The target is 2-hydroxychromene-2-carboxylate isomerase from Alphaproteobacteria.

Target sequence: MKKIDFWFSVGSTYTFLTIMRVTPLIKKYDLSLNFYPFNLRKIMTNMQNFPFSSEKKIKLQYMWRDIERRSENYKIGKIKKNINFPIKNSDTANKVAILAKKNNFLLEYLITTYKLWFFENIEPGSVASLQITFNNLNKNLKKYLSLLKKDNIDEIYKENTSLAIKKGIFGSPTFLVNEEVFFGDDRLDDAILFAKKTN

Starting binder: MSKIVKIEFLFFDDGEAITYEFDKETRELKLISKEPFEDEDDENRLIIEDVDKDDNVISEIEFFDVTEKDVEFMISLMKEED

Predicted complex (target, then binder):
């Protein structure tokens, strides 16, 4: 198995493309993915990465059109227009991702959460998103909210974020192969190729 | 061991912070307070806390941009038996 560490933050837009297409890639290339949810907003705030307003509008228009094209080309589907971004419940969405990892349903949680966001405009980490997601997964939401409050999820979230900074991670999605950083969904295939060459 | 869940909603349009307590043993929901609130972010929020008998917050979870439906759902969810 070729080991790739998949670093992500729920609320990142390009992460949608990876989440929706990664399952067949795991099987095709015999990949061992380890998933690391982290707080990208905290990293971006610490880096003081604040784009200018007019330039931000042009870049956002490009980003949404680019995701639309790539989603159709990958046969993921046609995304909804006017998807809410940035999201406000990113911390809750990422903490639930950590809990889902501990309970072995992380990829299913991510797929459902991103489908709701990109196809229904239902924000990750919102009450509506969690209600629908856990119902679709046949999991008791009350049980998992209790676990979220009792487990050391906040500490893991902080630890992952600190480790991301130390490893030079500055965006989502990011793939690490033997500490080599591959930033962006459009670098996933490069990360896979590198993993094949170094094993 | 937590017996009390505090349910606090912050409604910008109404300018109120409304706090309920749910007692897990008696299964009673009580209105504790309605207070004017100031919030620089001006967002409807739902905060759910487990508190101990000395009113110390043991844990909490927060939701932003909540609707009245979201609040009703979460109250109903918290009232379900374990």
């Amino acid at each position: 198995m070729k080991k790739i560490d998949f670093w992500f933050s729920v609320g990142s837009t390009y992460t949608f493309l990876t989440i929706m297409r990664v399952t067949p890639l795991i099987k095709k290339y015999d990949l061992s993915l380890n998933f690391y949810p982290f707080n990208l907003r905290k990293i971006m705030t610490n880096m003081q990465n604040f784009p200018f307003s007019s330039e931000k509008k042009i870049k956002l228009q490009y980003m949404w059109r680019d995701i639309e094209r790539r989603s159709e080309n990958y046969k993921i589907g046609k995304i909804k227009k006017n998807i809410n971004f940035p999201i406000k419940n990113s911390d809750t969405a990422n903490k639930v991702a950590i809990l889902a990892k501990k309970n072995n349903f992380l990829l299913e949680y991510l797929i459902t959460t991103y489908k709701l966001w990109f196809f229904e405009n239902i924000e990750p980490g919102s009450v509506a998103s969690l209600q629908i997601t856990f119902n679709n997964l046949n999991k008791n939401l009350k049980k998992y909210l209790s676990l979220l409050k009792k487990d050391n999820i906040d500490e893991i979230y902080k630890e992952n974020t600190s480790l991301a900074i130390k490893k030079g991670i500055f965006g989502s999605p990011t793939f690490l192969v033997n500490e080599e950083v591959f930033f962006g969904d459009d670098r996933l295939d490069d990360a896979i190729l590198f993993a094949k060459k170094t094993n | 061991m937590s017996k009390i869940v505090k349910i606090e909603f912050l409604f910008f349009d109404d300018g109120e912070a409304i706090t309920y307590e749910f007692d897990k043993e008696t299964r009673e929901l009580k209105l504790i307070s309605k207070e004017p609130f100031e919030d620089e972010d001006d967002e409807n929020r739902l905060i759910i806390e487990d508190v101990d008998k000395d009113d110390n917050v043991i844990s909490e979870i927060e939701f932003f941009d909540v609707t009245e439906k979201d609040v009703e759902f979460m109250i109903s969810l918290m009232k379900e038996e374990d």

All structures and binding effects described here are computed predictions, not experimental findings.

What do the binder edits E43D+S59I+F63L+E80D do? The variant underperforms the starting design in silico by a wide margin, and the model cannot place it reliably on the target. Originally, binder E43 forms a salt bridge with target K88, S59 rests against target K149, and E80 has a backbone hydrogen bond with target K142. Binder F63, on a strand, lies against the target's S126, V127 and L130. A smaller leucine may fill that spot poorly, but no single edit can be blamed.

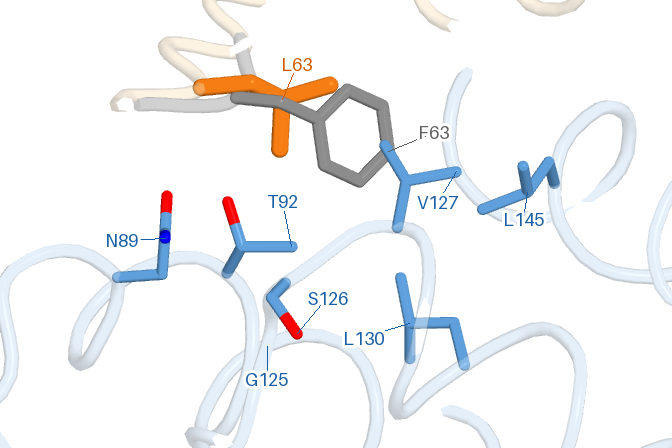
Binder edit F63L, with the old side chain gray, the new one orange and target residues, including S126, V127 and L130, blue. In every panel, a dashed line is a polar contact in that particular model; the text follows the consensus of the predictions, so the two can differ.

How does E43P+I48S+D70A+F73M fare? It also falls far behind the start in silico, with no dependable binding position. In the starting binder's helix, D70 touches target V127, and F73 spans target V127, Q131 and L141, while strand residue I48 only grazes target K149. Trading a broad aromatic ring for flexible methionine could weaken the helix's fit, though the other edits may matter too.

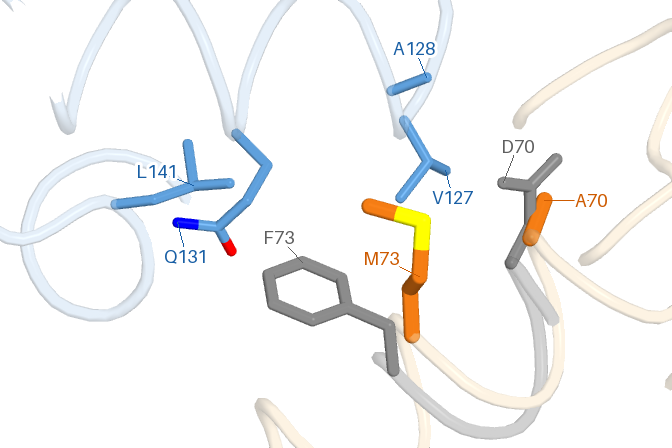
F73M and D70A near target V127, Q131 and L141.

What happens with D65I alone? Predicted performance is about level with the start. Binder loop residue D65 forms a salt bridge with target K88 but also sits near the negatively charged target E123. Isoleucine still touches K88 and has neither the attraction nor the repulsion, so the two changes may cancel. Binder F63 also loses touch with target S126.

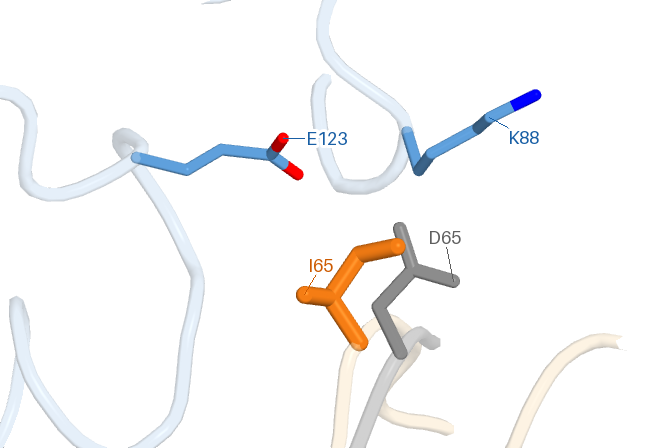
D65I beside target K88 and E123.

Does I58L make a difference? Hardly any, in silico. Neither side chain at this strand position keeps steady contact with the target. Binder M74 loses its contact with target L145, at no apparent cost.

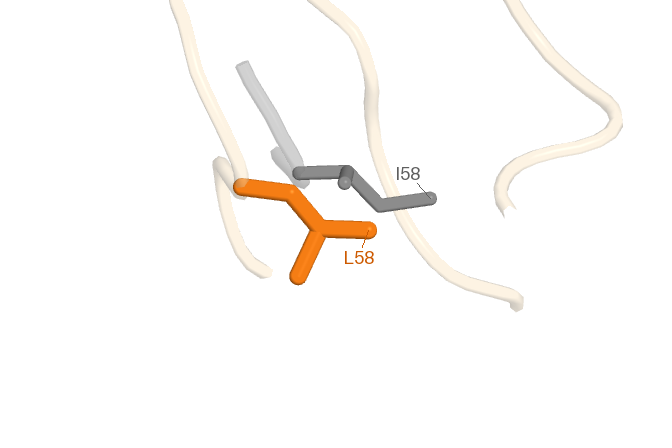
I58L, with no target residue near enough to be drawn.

What about F63R? This variant heavily underperforms the start in silico, and its placement becomes uncertain. Here the loss belongs to one edit. Phenylalanine offers a flat, nonpolar face to target V127 and L130, whereas arginine brings a charge that is costly to bury. Together with the earlier variant containing F63L, this suggests that the site suits a large hydrophobic ring.

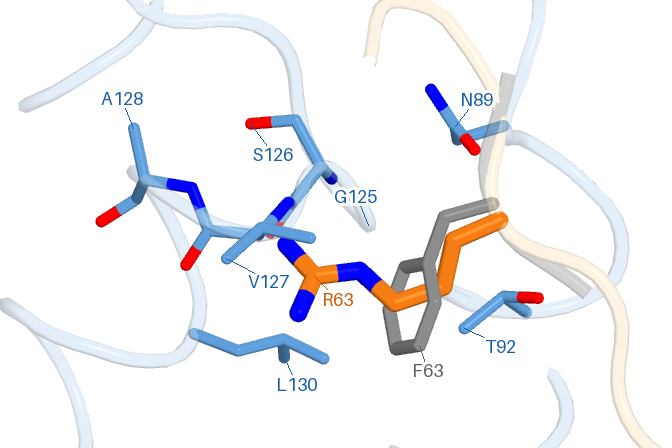
F63R laid onto the earlier design's pose, near target S126, V127 and L130.

Where does D39P leave the design? It performs much like the start in silico. Proline restricts the backbone, but this binder loop position has no lasting target contact before or after the edit.

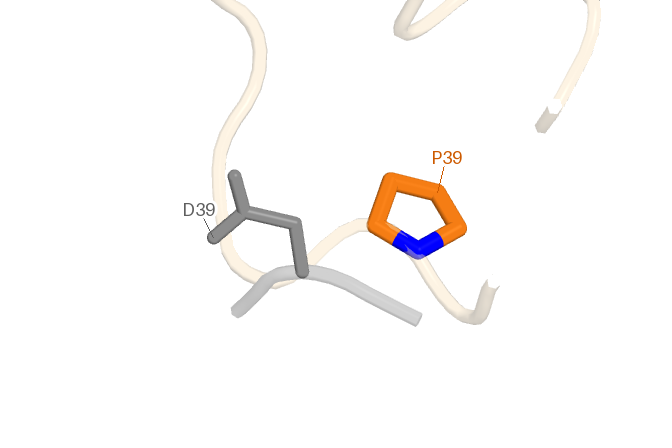
D39P, with the old binder laid onto the new pose and no target residue close enough to draw.

And F64L? The computed result is essentially unchanged. Binder F64 leans against target K88 and N89 and has a backbone hydrogen bond with N89. Leucine keeps that bond and the K88 contact, although packing against N89 goes, as does the contact between binder F63 and target S126. The backbone appears to matter more here than the ring.

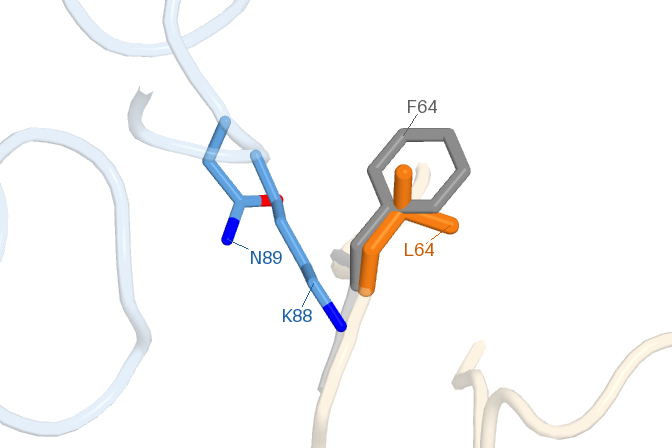
F64L next to target K88 and N89.

What comes of E43I+E62I+D70E+L77G? The variant roughly ties with the start in silico and is not kept. Binder I43 touches target K88 without a salt bridge, I62 retains the backbone hydrogen bond with target T92, and E70 still meets target V127. Glycine gives up most of the contact that helix residue L77 made with target L141 and K142.

Elsewhere, binder D50 and S59 lose their interactions with target K149, and binder R27 no longer sits near the similarly charged target K142. Binder E60 gains backbone hydrogen bonds with target K95 and D154, and F63 reaches T92. The gains may offset the losses.

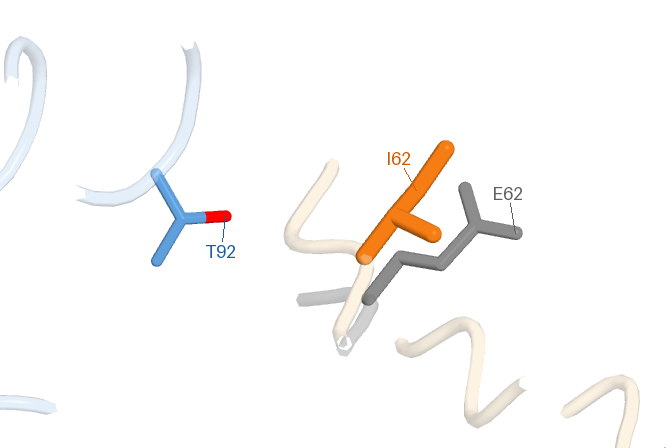
E62I beside target T92.

How does L77M+E80R+E81G compare? It underperforms the start in silico. Binder M77 still covers target L141 and K142, R80 keeps the backbone hydrogen bond with K142, and position 81 remains marginal. However, the salt bridge from binder D82 to K142 disappears, along with the contact between binder M74 and target L145. The binder's tail loses acidic residues and gains an arginine, which plausibly makes it a poorer partner for a lysine.

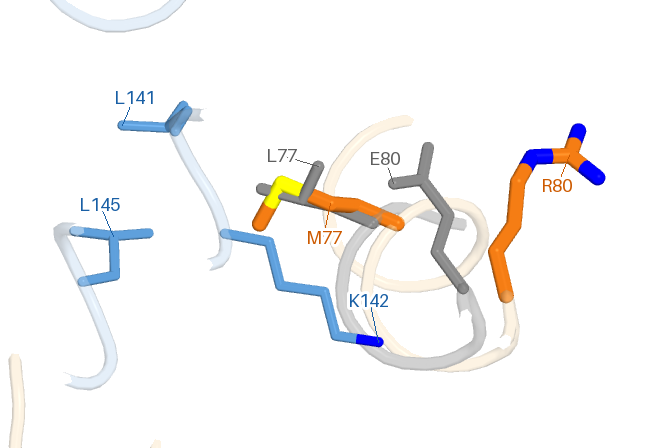
L77M and E80R near target L141, K142 and L145.

What does D65N do? It outperforms the start in silico and becomes the running best. Asparagine gives up the interactions with target K88, but replaces the repulsion from target E123 with a hydrogen bond. Isoleucine also removed the charge and brought no gain, so the likely advantage is the amide's ability to donate that bond. Binder R27 also ends up away from target K142, and F63 loses its S126 contact.

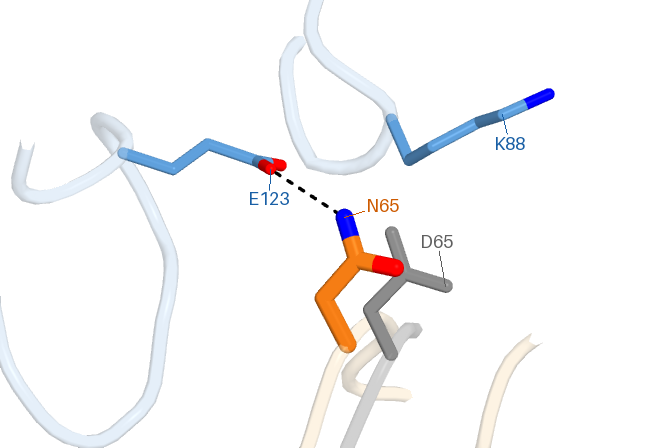
D65N with target K88 and E123.

With N65 in place, what is the effect of E43V? In silico, the variant is on a par with the running best and is not carried forward. Valine still touches target K88 but cannot form the glutamate's salt bridge. That charge pair seems dispensable, as solvent-exposed ones often are.

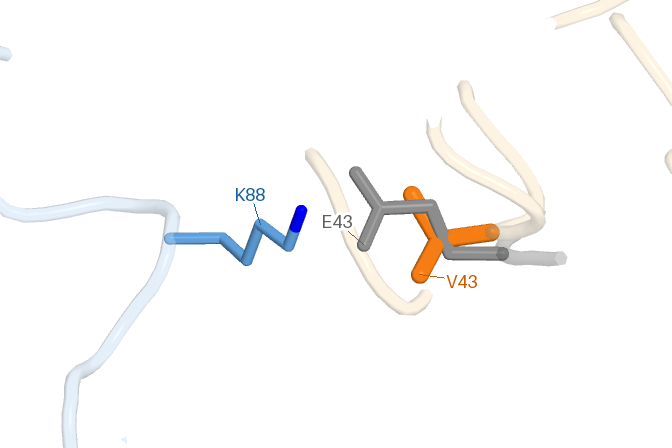
E43V beside target K88.

How does the binder respond to D70H+F73V+M78F? It underperforms the running best by a long way in silico. Binder H70 still meets target V127, but V73 only brushes Q131, losing the ring's contacts with V127 and L141. F78 lacks the backbone hydrogen bond that M78 had with target K142. Binder E81 settles against K142, while the bond from binder N65 to target E123 is lost. Both variants that replace F73 do badly, which suggests its ring matters, though neither isolates it.

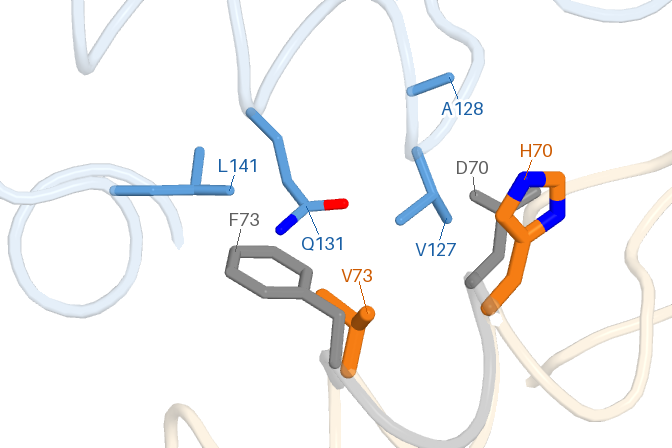
F73V and D70H near target V127, Q131 and L141.

What follows from M1S+I58L+S59G+E60K? This combination outperforms the running best in silico and takes its place. Binder position 1 stays clear of the target. Strand residues L58, G59 and K60 only skim target K149, where S59 had made fuller contact, and binder D50 now nestles against that lysine. Removing the serine side chain might give K149 room, but this is a guess. I58L did little by itself earlier, and the other edits are not separated.

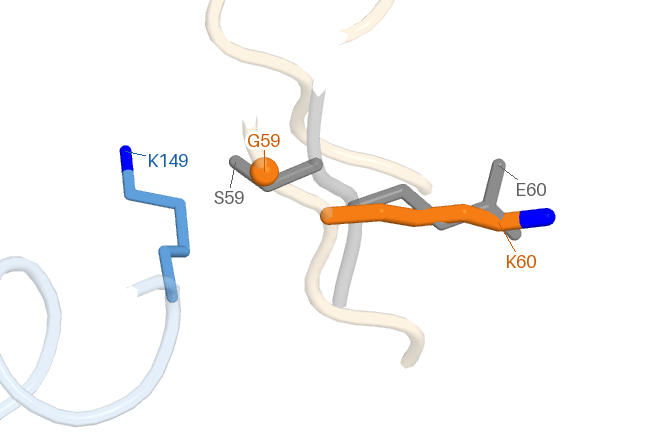
S59G and E60K near target K149.

What about adding E8R+S33A+K69A? The variant outperforms the running best in silico, and these edits are carried forward too. None of the three positions, on two strands and the helix, holds steady contact with the target before or after. Even so, binder F63 gains contacts with target T92 and L145, and binder M78 meets L145 while losing its backbone bond with K142. Binder E43 lets go of target K88. Fuller nonpolar packing could underlie the gain, but the contacts do not show how the edits produce it.

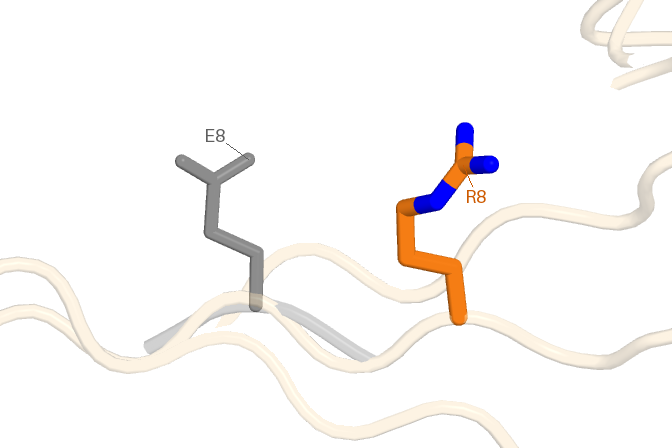
E8R, with the old binder laid onto the new pose and no target residue within drawing range.

How does I48E+L58Q+I61W+D70F turn out? Against the running best it underperforms badly in silico, and no trustworthy pose emerges. Beforehand, binder I61 fits against target L145, L148 and K149, D70 meets target V127, and I48 and L58 lie at the fringe of K149. Tryptophan and phenylalanine may be too bulky for their sites, or the polar replacements may unsettle the binder's strands.

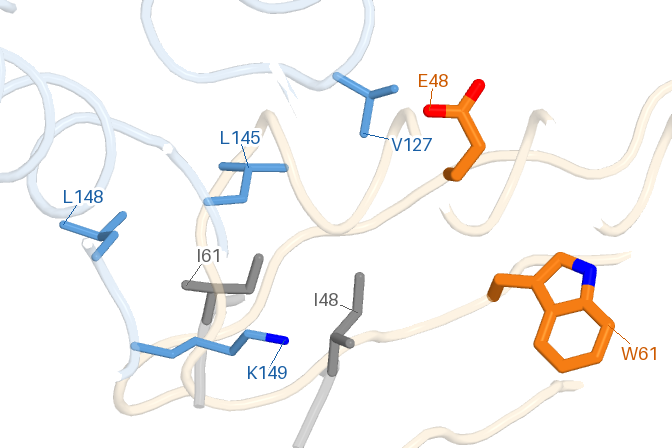
I61W and I48E laid onto the earlier design's pose, near target L145, L148 and K149.

The best design overall carries M1S+E8R+S33A+I58L+S59G+E60K+D65N+K69A. It far outperforms the start in silico, and its interface is predicted with confidence.

Final binder: SSKIVKIRFLFFDDGEAITYEFDKETRELKLIAKEPFEDEDDENRLIIEDVDKDDNVLGKIEFFNVTEADVEFMISLMKEED

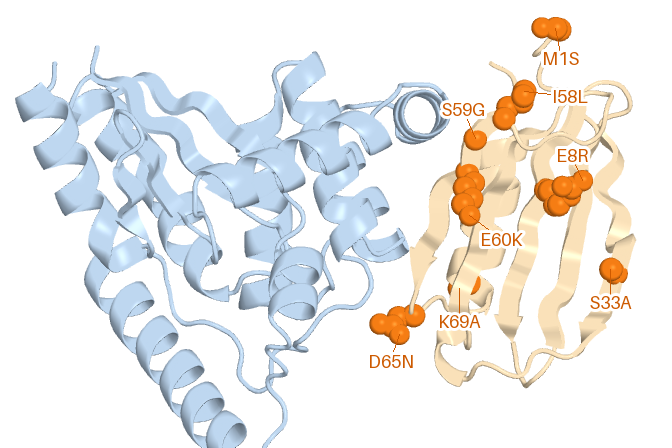
The final complex, with the target pale blue, the binder pale orange and side chains that differ from the start shown as orange spheres.

For this target, the predictions favor a hydrophobic core against its helices. Binder F63 covers target T92, S126, V127, L130 and L145, and has the clearest case for remaining aromatic. Binder I61 meets target L145, L148 and K149, while F73, M74, L77 and M78 line the patch formed by target V127, Q131, L141, K142 and L145. A ring at 73 and a moderately sized aliphatic side chain at 61 look preferable, although that evidence comes from combined edits.

Around the core, the predictions favor a neutral hydrogen-bond donor at binder position 65 facing target E123, and acidic residues at 50 and 82 facing target K149 and K142. Binder positions 62 and 64 make backbone hydrogen bonds with target T92 and N89 and tolerate the hydrophobic replacements tried, while the salt bridges to target K88 appear optional. The modelled results argue against a charge at 63 and, more tentatively, against shrinking the rings at 63 or 73, adding bulk at 61, or making the tail beside K142 more positive.